Mutating a minibinder against S-adenosylmethionine decarboxylase

The target was S-adenosylmethionine decarboxylase from Myxococcota: MAHGRHIKVLGRGSAALMGNAANVEAMLRSLIDILGMRILDKPHMYEVETEIAKLGVEPFEDEGGVTGVCVLSTSHCSIHTWPLRPFFVMDVYSCRDFDGVEVERHLRAALGAYDLQVTDVSAALEYKFESTPPRPELHA

The starting binder was a helical protein of 68 residues: QRALLRSLLRQAKRAAREGFDPDEAEELIEAVEEFLENPDDDGDDDREKADQLIYLLSKYIKRARRAQ

This is the structural model for those sequences.
């Protein structure tokens, strides 16, 4: 494995915890510490607002949620939440190996996460130089 | 939890009486009151609904505090 580990986590969670930007930021900071990563800048946190009285907001576009991105030393992590689904998507890339089970455990504790689907995409981090340039197509 | 919902509901009603977005709050307050008047159901659907209402009330209250 050439350059660390990269996982994608999909799941559900507590609307109240996933919808609270301060809680999501605290989760990201503690996860970074647990995984031994070095933060380069404060997490960039955004609350996407929606009308409070609308309980039937269209999925994806006007629903509201929290978006957070952490820039780390040769690494990163990010999360998007849709509290009213409820649903979230998280990416964790590190230049070094880490334990995805610790990520799952932390998400359960910090976001009330459940129904987790973890995909390890580290195989895409292999770089290869083996290709011979393709021949031009021949046309009649 | 229903106790947390009742506490947040009181805060939301206060903000609405003080004039913060009372029309937008009315639908949310009614939904919370209707939920609280129904018998407590141990099902996962009941817990999920309460959690969604906690989220929505918390957002309204936070916006109201920013406006003060």
């Amino acid at each position: 494995m050439a350059h660390g580990r990269h996982i994608k986590v999909l799941g559900r969670g507590s609307a109240a915890l996933m919808g609270n930007a301060a809680n999501v930021e605290a989760m990201l900071r503690s996860l970074i510490d647990i995984l031994g990563m070095r933060i380069l800048d404060k997490p960039h946190m955004y609350e996407v607002e929606t009308e409070i009285a609308k309980l039937g907001v269209e999925p994806f576009e006007d629903e509201g949620g929290v978006t957070g991105v952490c820039v780390l030393s040769t690494s990163h992590c990010s999360i998007h939440t849709w509290p009213l689904r409820p649903f979230f998507v998280m990416d964790v890339y590190s230049c070094r190996d880490f334990d995805g089970v610790e990520v799952e455990r932390h998400l359960r504790a910090a976001l009330g996460a459940y129904d987790l689907q973890v995909t390890d995409v580290s195989a895409a981090l292999e770089y290869k130089f083996e290709s011979t340039p393709p021949r031009p197509e021949l046309h009649a | 939890q229903r106790a947390l919902l009742r506490s947040l509901l009181r805060q939301a009603k206060r903000a609405a009486r003080e004039g913060f977005d009372p029309d937008e709050a009315e639908e949310l307050i009614e939904a919370v009151e209707e939920f609280l008047e129904n018998p407590d159901d141990d099902g996962d659907d009941d817990r999920e609904k309460a959690d969604q209402l906690i989220y929505l009330l918390s957002k309204y209250i936070k916006r109201a505090r920013r406006a003060q």

The site on the target combined a small-residue patch (Ser14, Ala15, Ala16, Gly19), a loop bearing Pro83, Leu84 and Pro86, and a stretch from acidic Glu47 and Glu49 to hydrophobic Ile52, Ala53 and Leu55. The binder met it mainly through helix 3. The structures and binding effects below, however plausible, were computed rather than measured. Each design was made from the best one so far, called the reference, and compared with it.

The first design carried E48I, in helix 3, where Glu48 only grazed target Arg85 and Pro86. The model predicted a gain in affinity over the starting binder. Ile48 packed against Pro86, and binder Arg63 formed a salt bridge with target Glu49. A branched hydrocarbon probably suited the nonpolar proline ring better than a carboxylate did. This design became the reference.

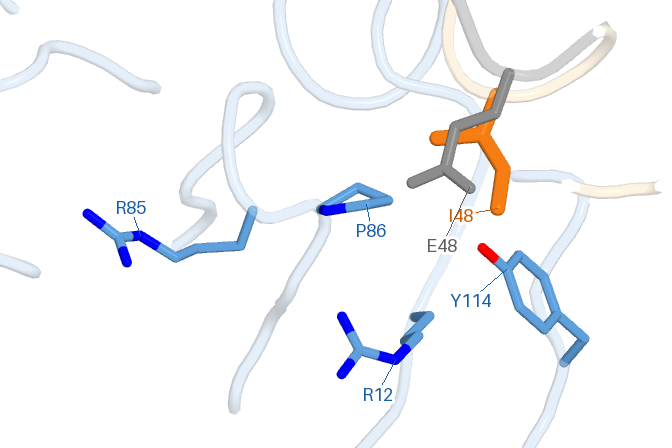
E48I near target Arg85 and Pro86, with the old side chain in gray, the new one in orange and target residues in blue. Dashes in these pictures mark polar contacts in a single prediction; the text follows the consensus of the predictions, so the two can differ.

In E27T+I54T, Glu27 of helix 2 had brushed target Ile52, and Ile54 of helix 3 had rested on target Ala16. The pair seemed to leave predicted affinity intact. Thr27 still hardly reached Ile52, and Thr54 made no lasting contact, while binder Asp51 engaged target Ser14 and Ala15 more closely. Either the Ile54 contact mattered little or the changes offset each other. The reference stayed.

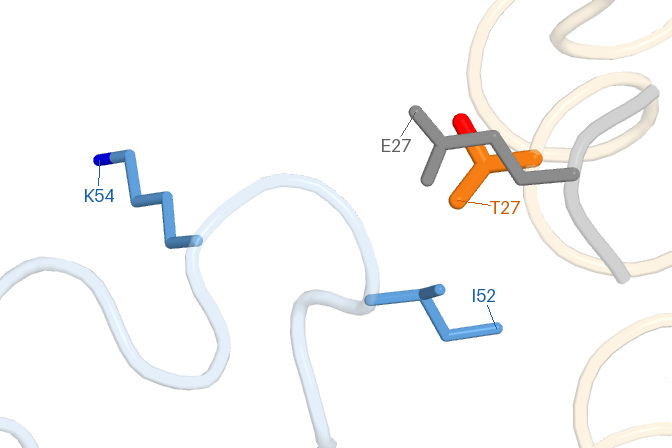
E27T beside target Ile52 and Lys54.

D51I+Q52L+I54S altered the middle of helix 3. Asp51 had hydrogen-bonded to target Ser14, Gln52 had touched target Ala15 and Leu84 and bonded to the backbone of Pro83 and Leu84, and Ile54 had covered target Ala16. This variant was predicted to engage the target far less strongly than the reference, and was dropped. It could not be placed reliably on the target. Isoleucine and leucine side chains cannot form hydrogen bonds, a plausible cause, though no single mutation could be blamed.

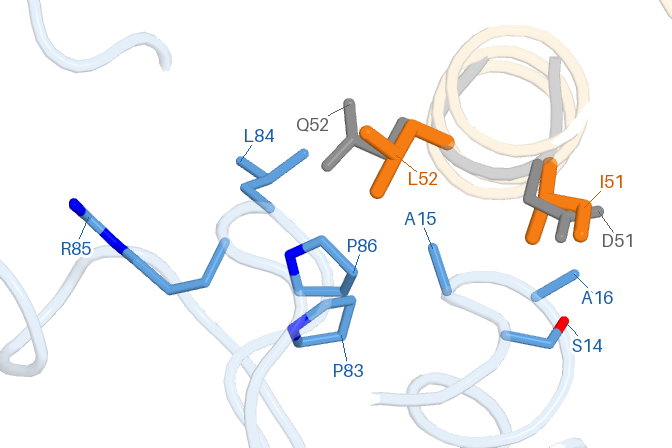
Q52L and D51I laid onto the reference pose, near target Ser14, Ala15, Pro83 and Leu84.

I48V+D51T shortened the binder residue lying on target Pro86 and replaced the aspartate bonded to target Ser14. The predicted call was a large reduction in binding, again with no trustworthy pose, so the reference stood. Both this design and the previous one lacked Asp51, suggesting that its carboxylate was hard to replace, although the smaller Val48 may have contributed.

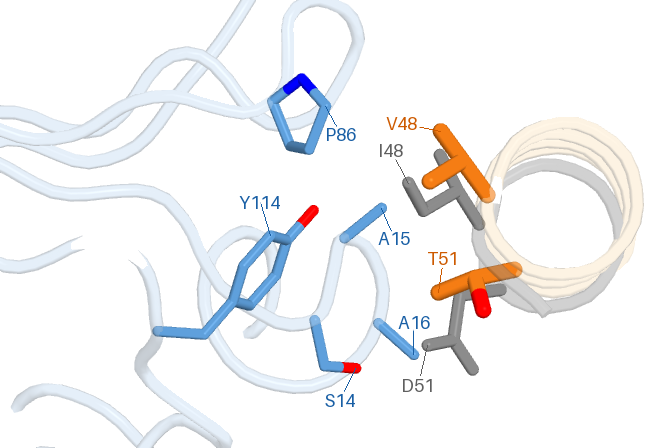
D51T and I48V with target Ser14, Ala15, Ala16 and Pro86.

Next came Q52Y+Y55N+K59Q. Gln52 had held the target's Pro83–Leu84 backbone. Tyr55 had lain across target Ala15, Gly19, Pro83 and Leu84 and both touched and hydrogen-bonded to Thr50, while Lys59 had paired with target Glu47. The model showed a large loss in affinity and gave no dependable placement. Crowding at position 52 or removal of the ring at 55 could have been responsible, but the mutations were not separated. None was kept from this design.

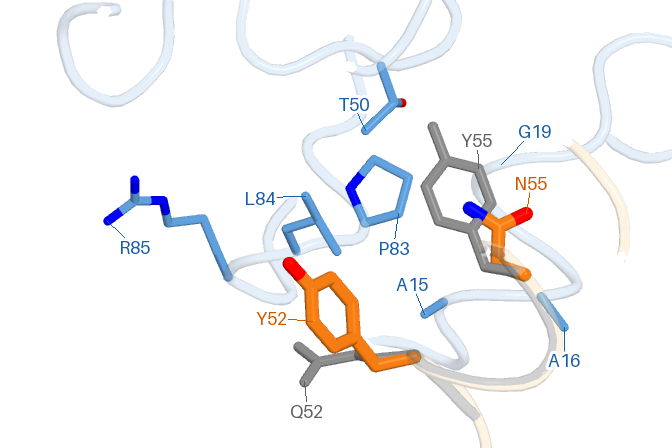
Q52Y and Y55N laid onto the reference pose, near target Ala15, Gly19, Thr50, Pro83 and Leu84.

E27I returned to the helix 2 glutamate that skimmed target Ile52. It seemed to enhance predicted affinity. Ile27 packed on both Ile52 and Ala53 of the target, so this patch apparently rewarded more hydrocarbon than glutamate or the short threonine had offered. The design became the reference.

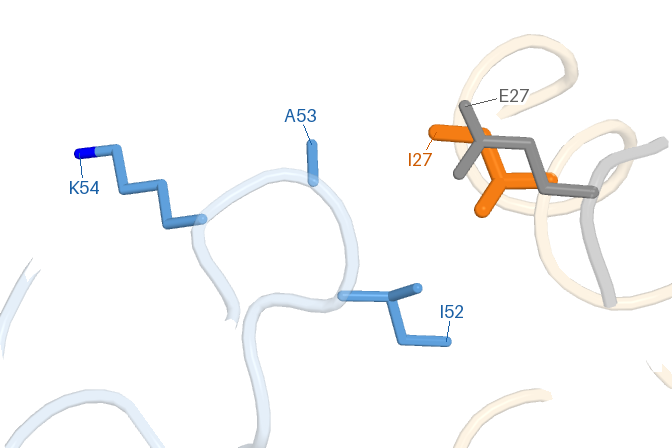
E27I beside target Ile52, Ala53 and Lys54.

In E24A+K59Q, Glu24 of helix 2 had touched target Ile52 and bonded to its backbone, and Lys59 of helix 3 had formed a salt bridge with target Glu47. The variant engaged the target more strongly than the reference in the prediction. Ala24 sat against Ile52 and Ala53, Gln59 hydrogen-bonded to Glu47, and binder Arg63 reached the backbone of target Thr50. Alanine may have fitted the hydrophobic patch better, and the lysine's charge appeared dispensable, but the credit could not be divided. Both mutations were carried forward.

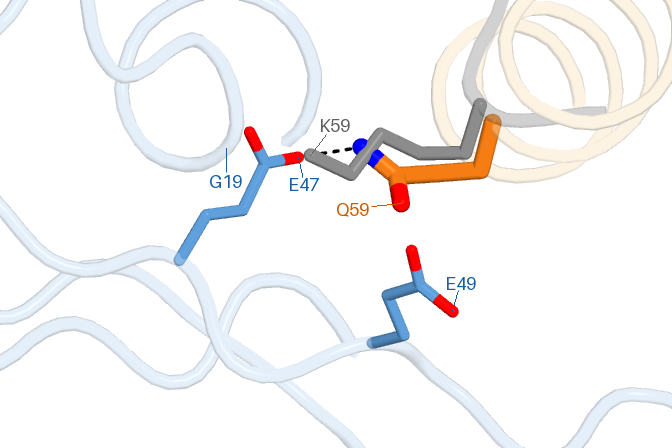
K59Q with target Gly19, Glu47 and Glu49.

Y55S replaced the binder tyrosine that spanned target Ala15, Gly19, Pro83 and Leu84 and bonded to Thr50. It was predicted to reduce binding. Ser55 reached only Ala15, touching it and bonding to its backbone, and binder Gln52 lost its hold on Ala15 and the Pro83 backbone. Serine was probably too small to fill the space the ring had occupied. Tyr55 was retained.

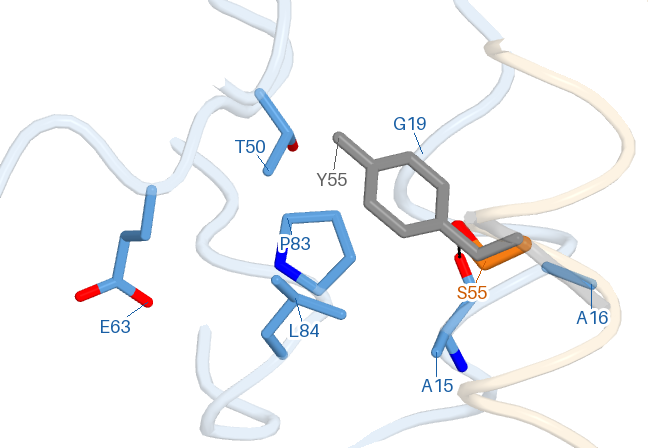
Y55S among target Ala15, Gly19, Thr50, Pro83 and Leu84.

L56K+K62R changed two helix 3 residues: Leu56, nestled against target Thr50, Leu55 and Leu84, and Lys62, paired with target Glu47. The computed result was a large loss in affinity. Arg62 preserved the salt bridge, but Lys56 touched only Leu84, and binder Ala24 and Ile27 lost packing on the target's Ile52–Ala53 patch. A charge introduced among hydrophobic residues was the likelier cause. The reference was unchanged.

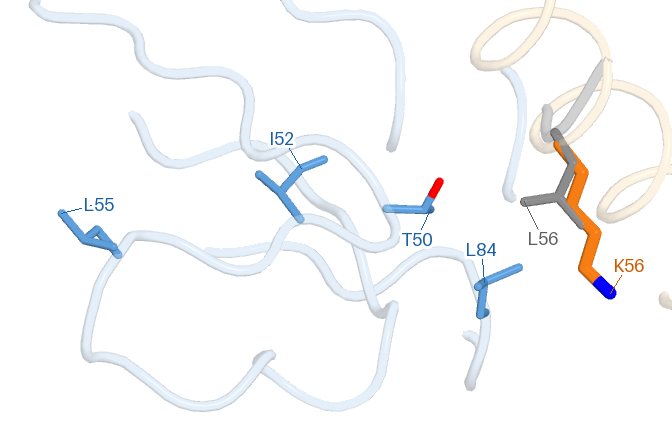
L56K with target Thr50, Ile52, Leu55 and Leu84.

In A16V+D23P+K62R, binder Ala16 of helix 1 had made no stable contact, Asp23 of helix 2 had just reached target Ala53, and Lys62 had paired with target Glu47. The combination seemed to enhance modelled affinity and became the reference. Arg62 kept the salt bridge and added a hydrogen bond to the backbone of target Gly19, as its broad guanidinium group allows. Binder Gln59 shifted from Glu47 toward target Glu49 and Thr50. Val16 and Pro23 stayed clear of the target but may have helped the fold, so arginine could not take sole credit. Its presence here did strengthen the suspicion against L56K.

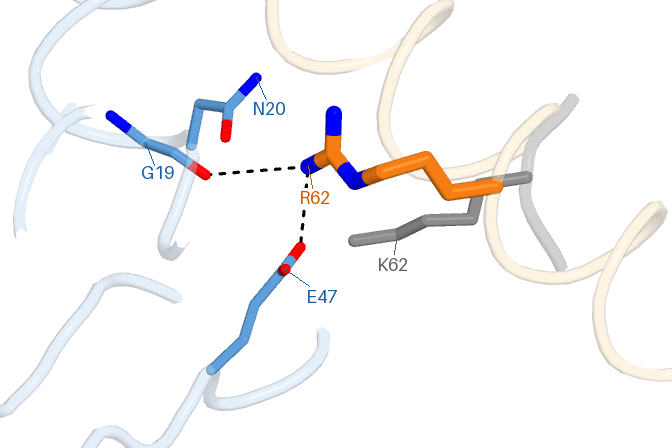
K62R with target Gly19, Asn20 and Glu47.

Q1M+A31L changed the binder's first residue and a helix 2 alanine, neither in regular contact with the target. The variant was predicted to engage the target more strongly than the reference. Met1 made no contact and Leu31 only grazed target Leu55, while binder Gln59 gained hydrogen bonds to target Glu47 and the Val48 backbone. Leucine may have subtly adjusted helix packing, but the contacts offered no clear explanation. Both mutations were kept.

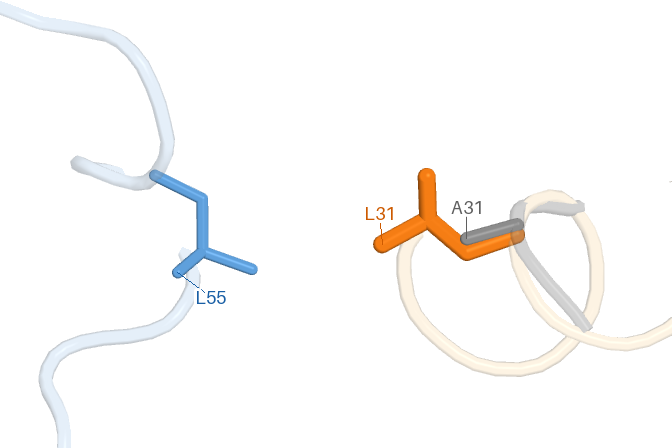
A31L near target Leu55.

A25G removed a methyl group from a helix 2 position with no persistent target contact. The predicted call was essentially no effect on binding. Gly25 made no contact either, and binder Ile27 slipped off target Ala53. Glycine tends to destabilize helices, but any cost went unseen here. The reference stayed.

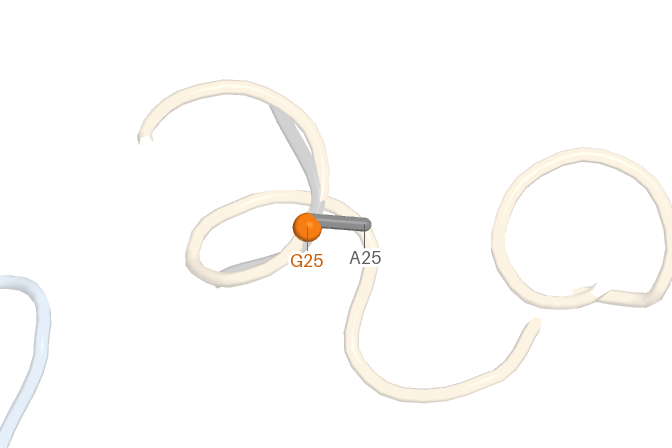
A25G, with no target residue close enough to be drawn.

Q59R+R62K acted on helix 3. Gln59 had bonded to target Glu47 and the backbone of Val48 and Thr50, and touched Glu49. Arg62 had paired with Glu47, bonded to the Gly19 backbone and touched Asn20. The model predicted a loss in affinity. Arg59 formed salt bridges with Glu47 and Glu49, and Lys62 with Glu47, but the backbone hydrogen bonds disappeared. Extra charge pairing apparently did not repay those more directional bonds, though either mutation could have caused the loss. Both were discarded.

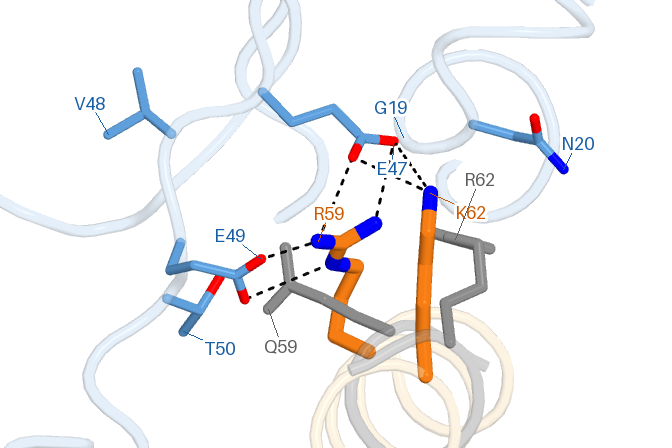
Q59R and R62K with target Gly19, Asn20, Glu47, Val48, Glu49 and Thr50.

In I27K+D46E, Ile27 had covered target Ile52 and Ala53, and Asp46 of helix 3 had been out of contact. The pair seemed to leave computed affinity intact. Lys27 kept that packing, touched target Leu55 and bonded to its backbone, while Glu46 touched nothing. Binder Gln59 lost its bonds to target Glu47 and Val48. Lysine's long hydrocarbon stem probably stood in for isoleucine. The reference stood.

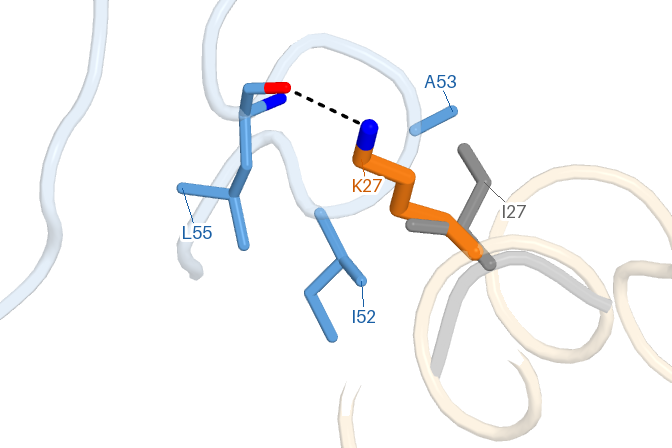
I27K with target Ile52, Ala53 and Leu55.

S58Q lengthened a helix 3 serine that had no regular partner on the target. In the model, the variant engaged the target about as strongly as the reference. Gln58 made only glancing contact with target Ala16, presumably too little to matter, and was not adopted.

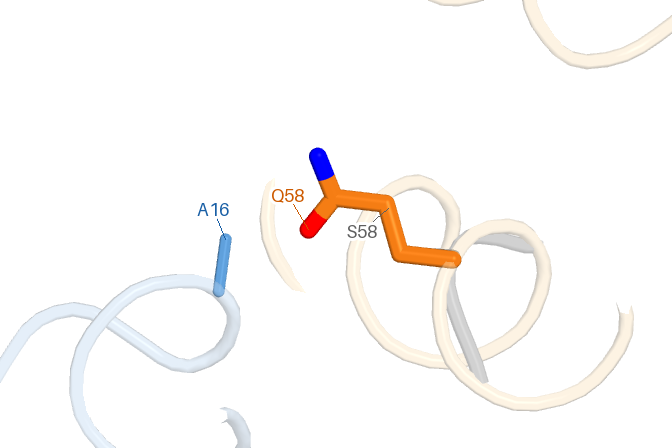
S58Q near target Ala16.

Y55E put a carboxylate in place of the ring that lay on target Ala15, Gly19, Pro83 and Leu84 and bonded to Thr50. It was predicted to reduce binding sharply. Glu55 still touched Ala15, Gly19 and Pro83 but missed Leu84 and Thr50, and binder Ile48 and Gln52 also lost contacts. Like serine, glutamate lacked the ring's surface, and burying a charge in this largely nonpolar spot probably added a penalty. Tyr55 stayed.

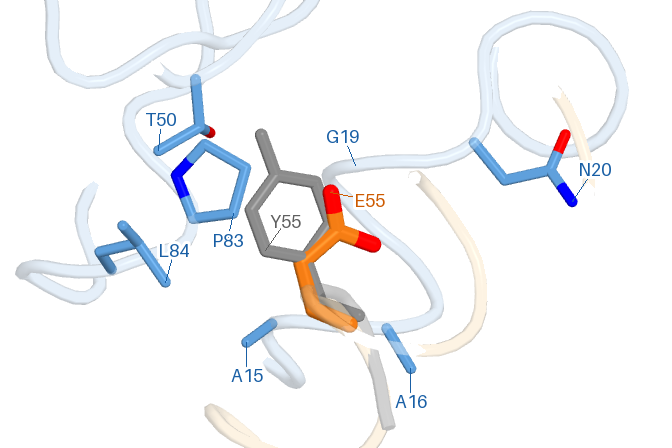
Y55E among target Ala15, Gly19, Thr50, Pro83 and Leu84.

I27K+L57A changed the isoleucine on target Ile52 and Ala53 along with a helix 3 leucine that made no sustained target contact. The prediction was parity in affinity with the reference. Lys27 again extended to target Leu55, Ala57 made no contact, and Gln59 again gave up its bonds to target Glu47 and Val48. Gains and losses may have cancelled, and neither mutation was kept.

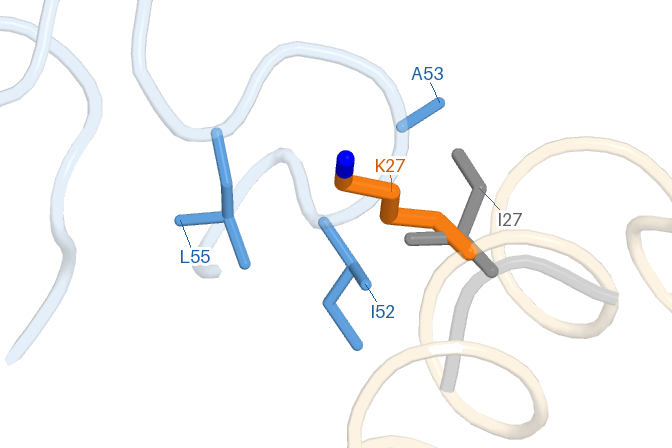
I27K beside target Ile52, Ala53 and Leu55.

I27K+D40P joined the same replacement of Ile27, over target Ile52 and Ala53, to a mutation at a binder loop aspartate that lacked target contacts. It seemed to leave predicted affinity intact. Lys27 lay along Ile52, Ala53 and Leu55, Pro40 stayed off the target, and Gln59 lost the same bonds. Similar results with different companion mutations suggested that lysine and isoleucine were roughly interchangeable here. The reference stayed.

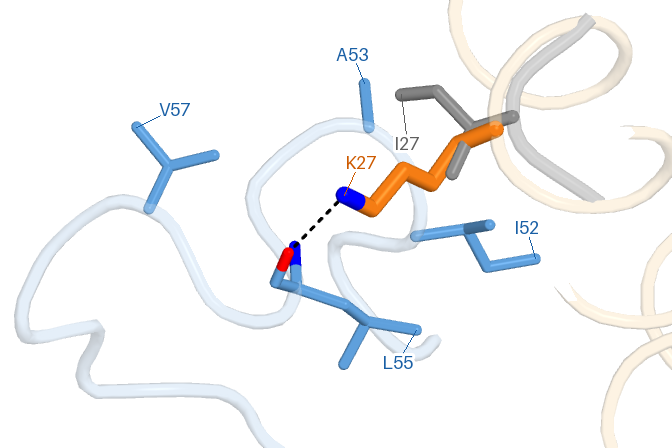
I27K with target Ile52, Ala53, Leu55 and Val57.

The best design overall was therefore the one completed by Q1M+A31L. It carried Q1M+A16V+D23P+E24A+E27I+A31L+E48I+K59Q+K62R and was predicted to bind far better than the starting binder, with a confidently modelled interface.

Its sequence was: MRALLRSLLRQAKRAVREGFDPPAAEILIELVEEFLENPDDDGDDDRIKADQLIYLLSQYIRRARRAQ

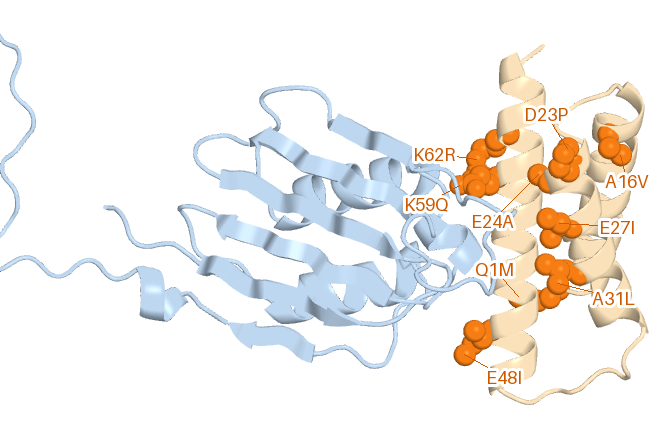
The final complex, with the target in pale blue, the binder in pale orange and side chains that differ from the start as orange spheres.

The predictions favored a binder anchored by helix 3. At its center were an aromatic Tyr55 spanning the target's Ala15–Gly19 patch and Pro83–Leu84 loop, and a hydrophobic Leu56 on target Thr50 and Leu84. Beside them, Asp51 bonded to target Ser14 and the Ala15–Ala16 backbone, and Gln52 to the Pro83–Leu84 backbone. Every design that replaced either polar residue fared far worse, though always with other mutations present.

Around this core, the predictions favored hydrocarbon over glutamate: isoleucine at binder position 48 for target Pro86, and isoleucine or a lysine stem at 27, with alanine at 24, for the Ile52–Ala53 patch. Near target Glu47 and Glu49, they favored Gln59 and Arg62, which also reached the target backbone, alongside the salt bridge from Arg63. They argued against a small or acidic residue at 55, probably against a charge at 56, and against trading backbone hydrogen bonds for additional salt bridges.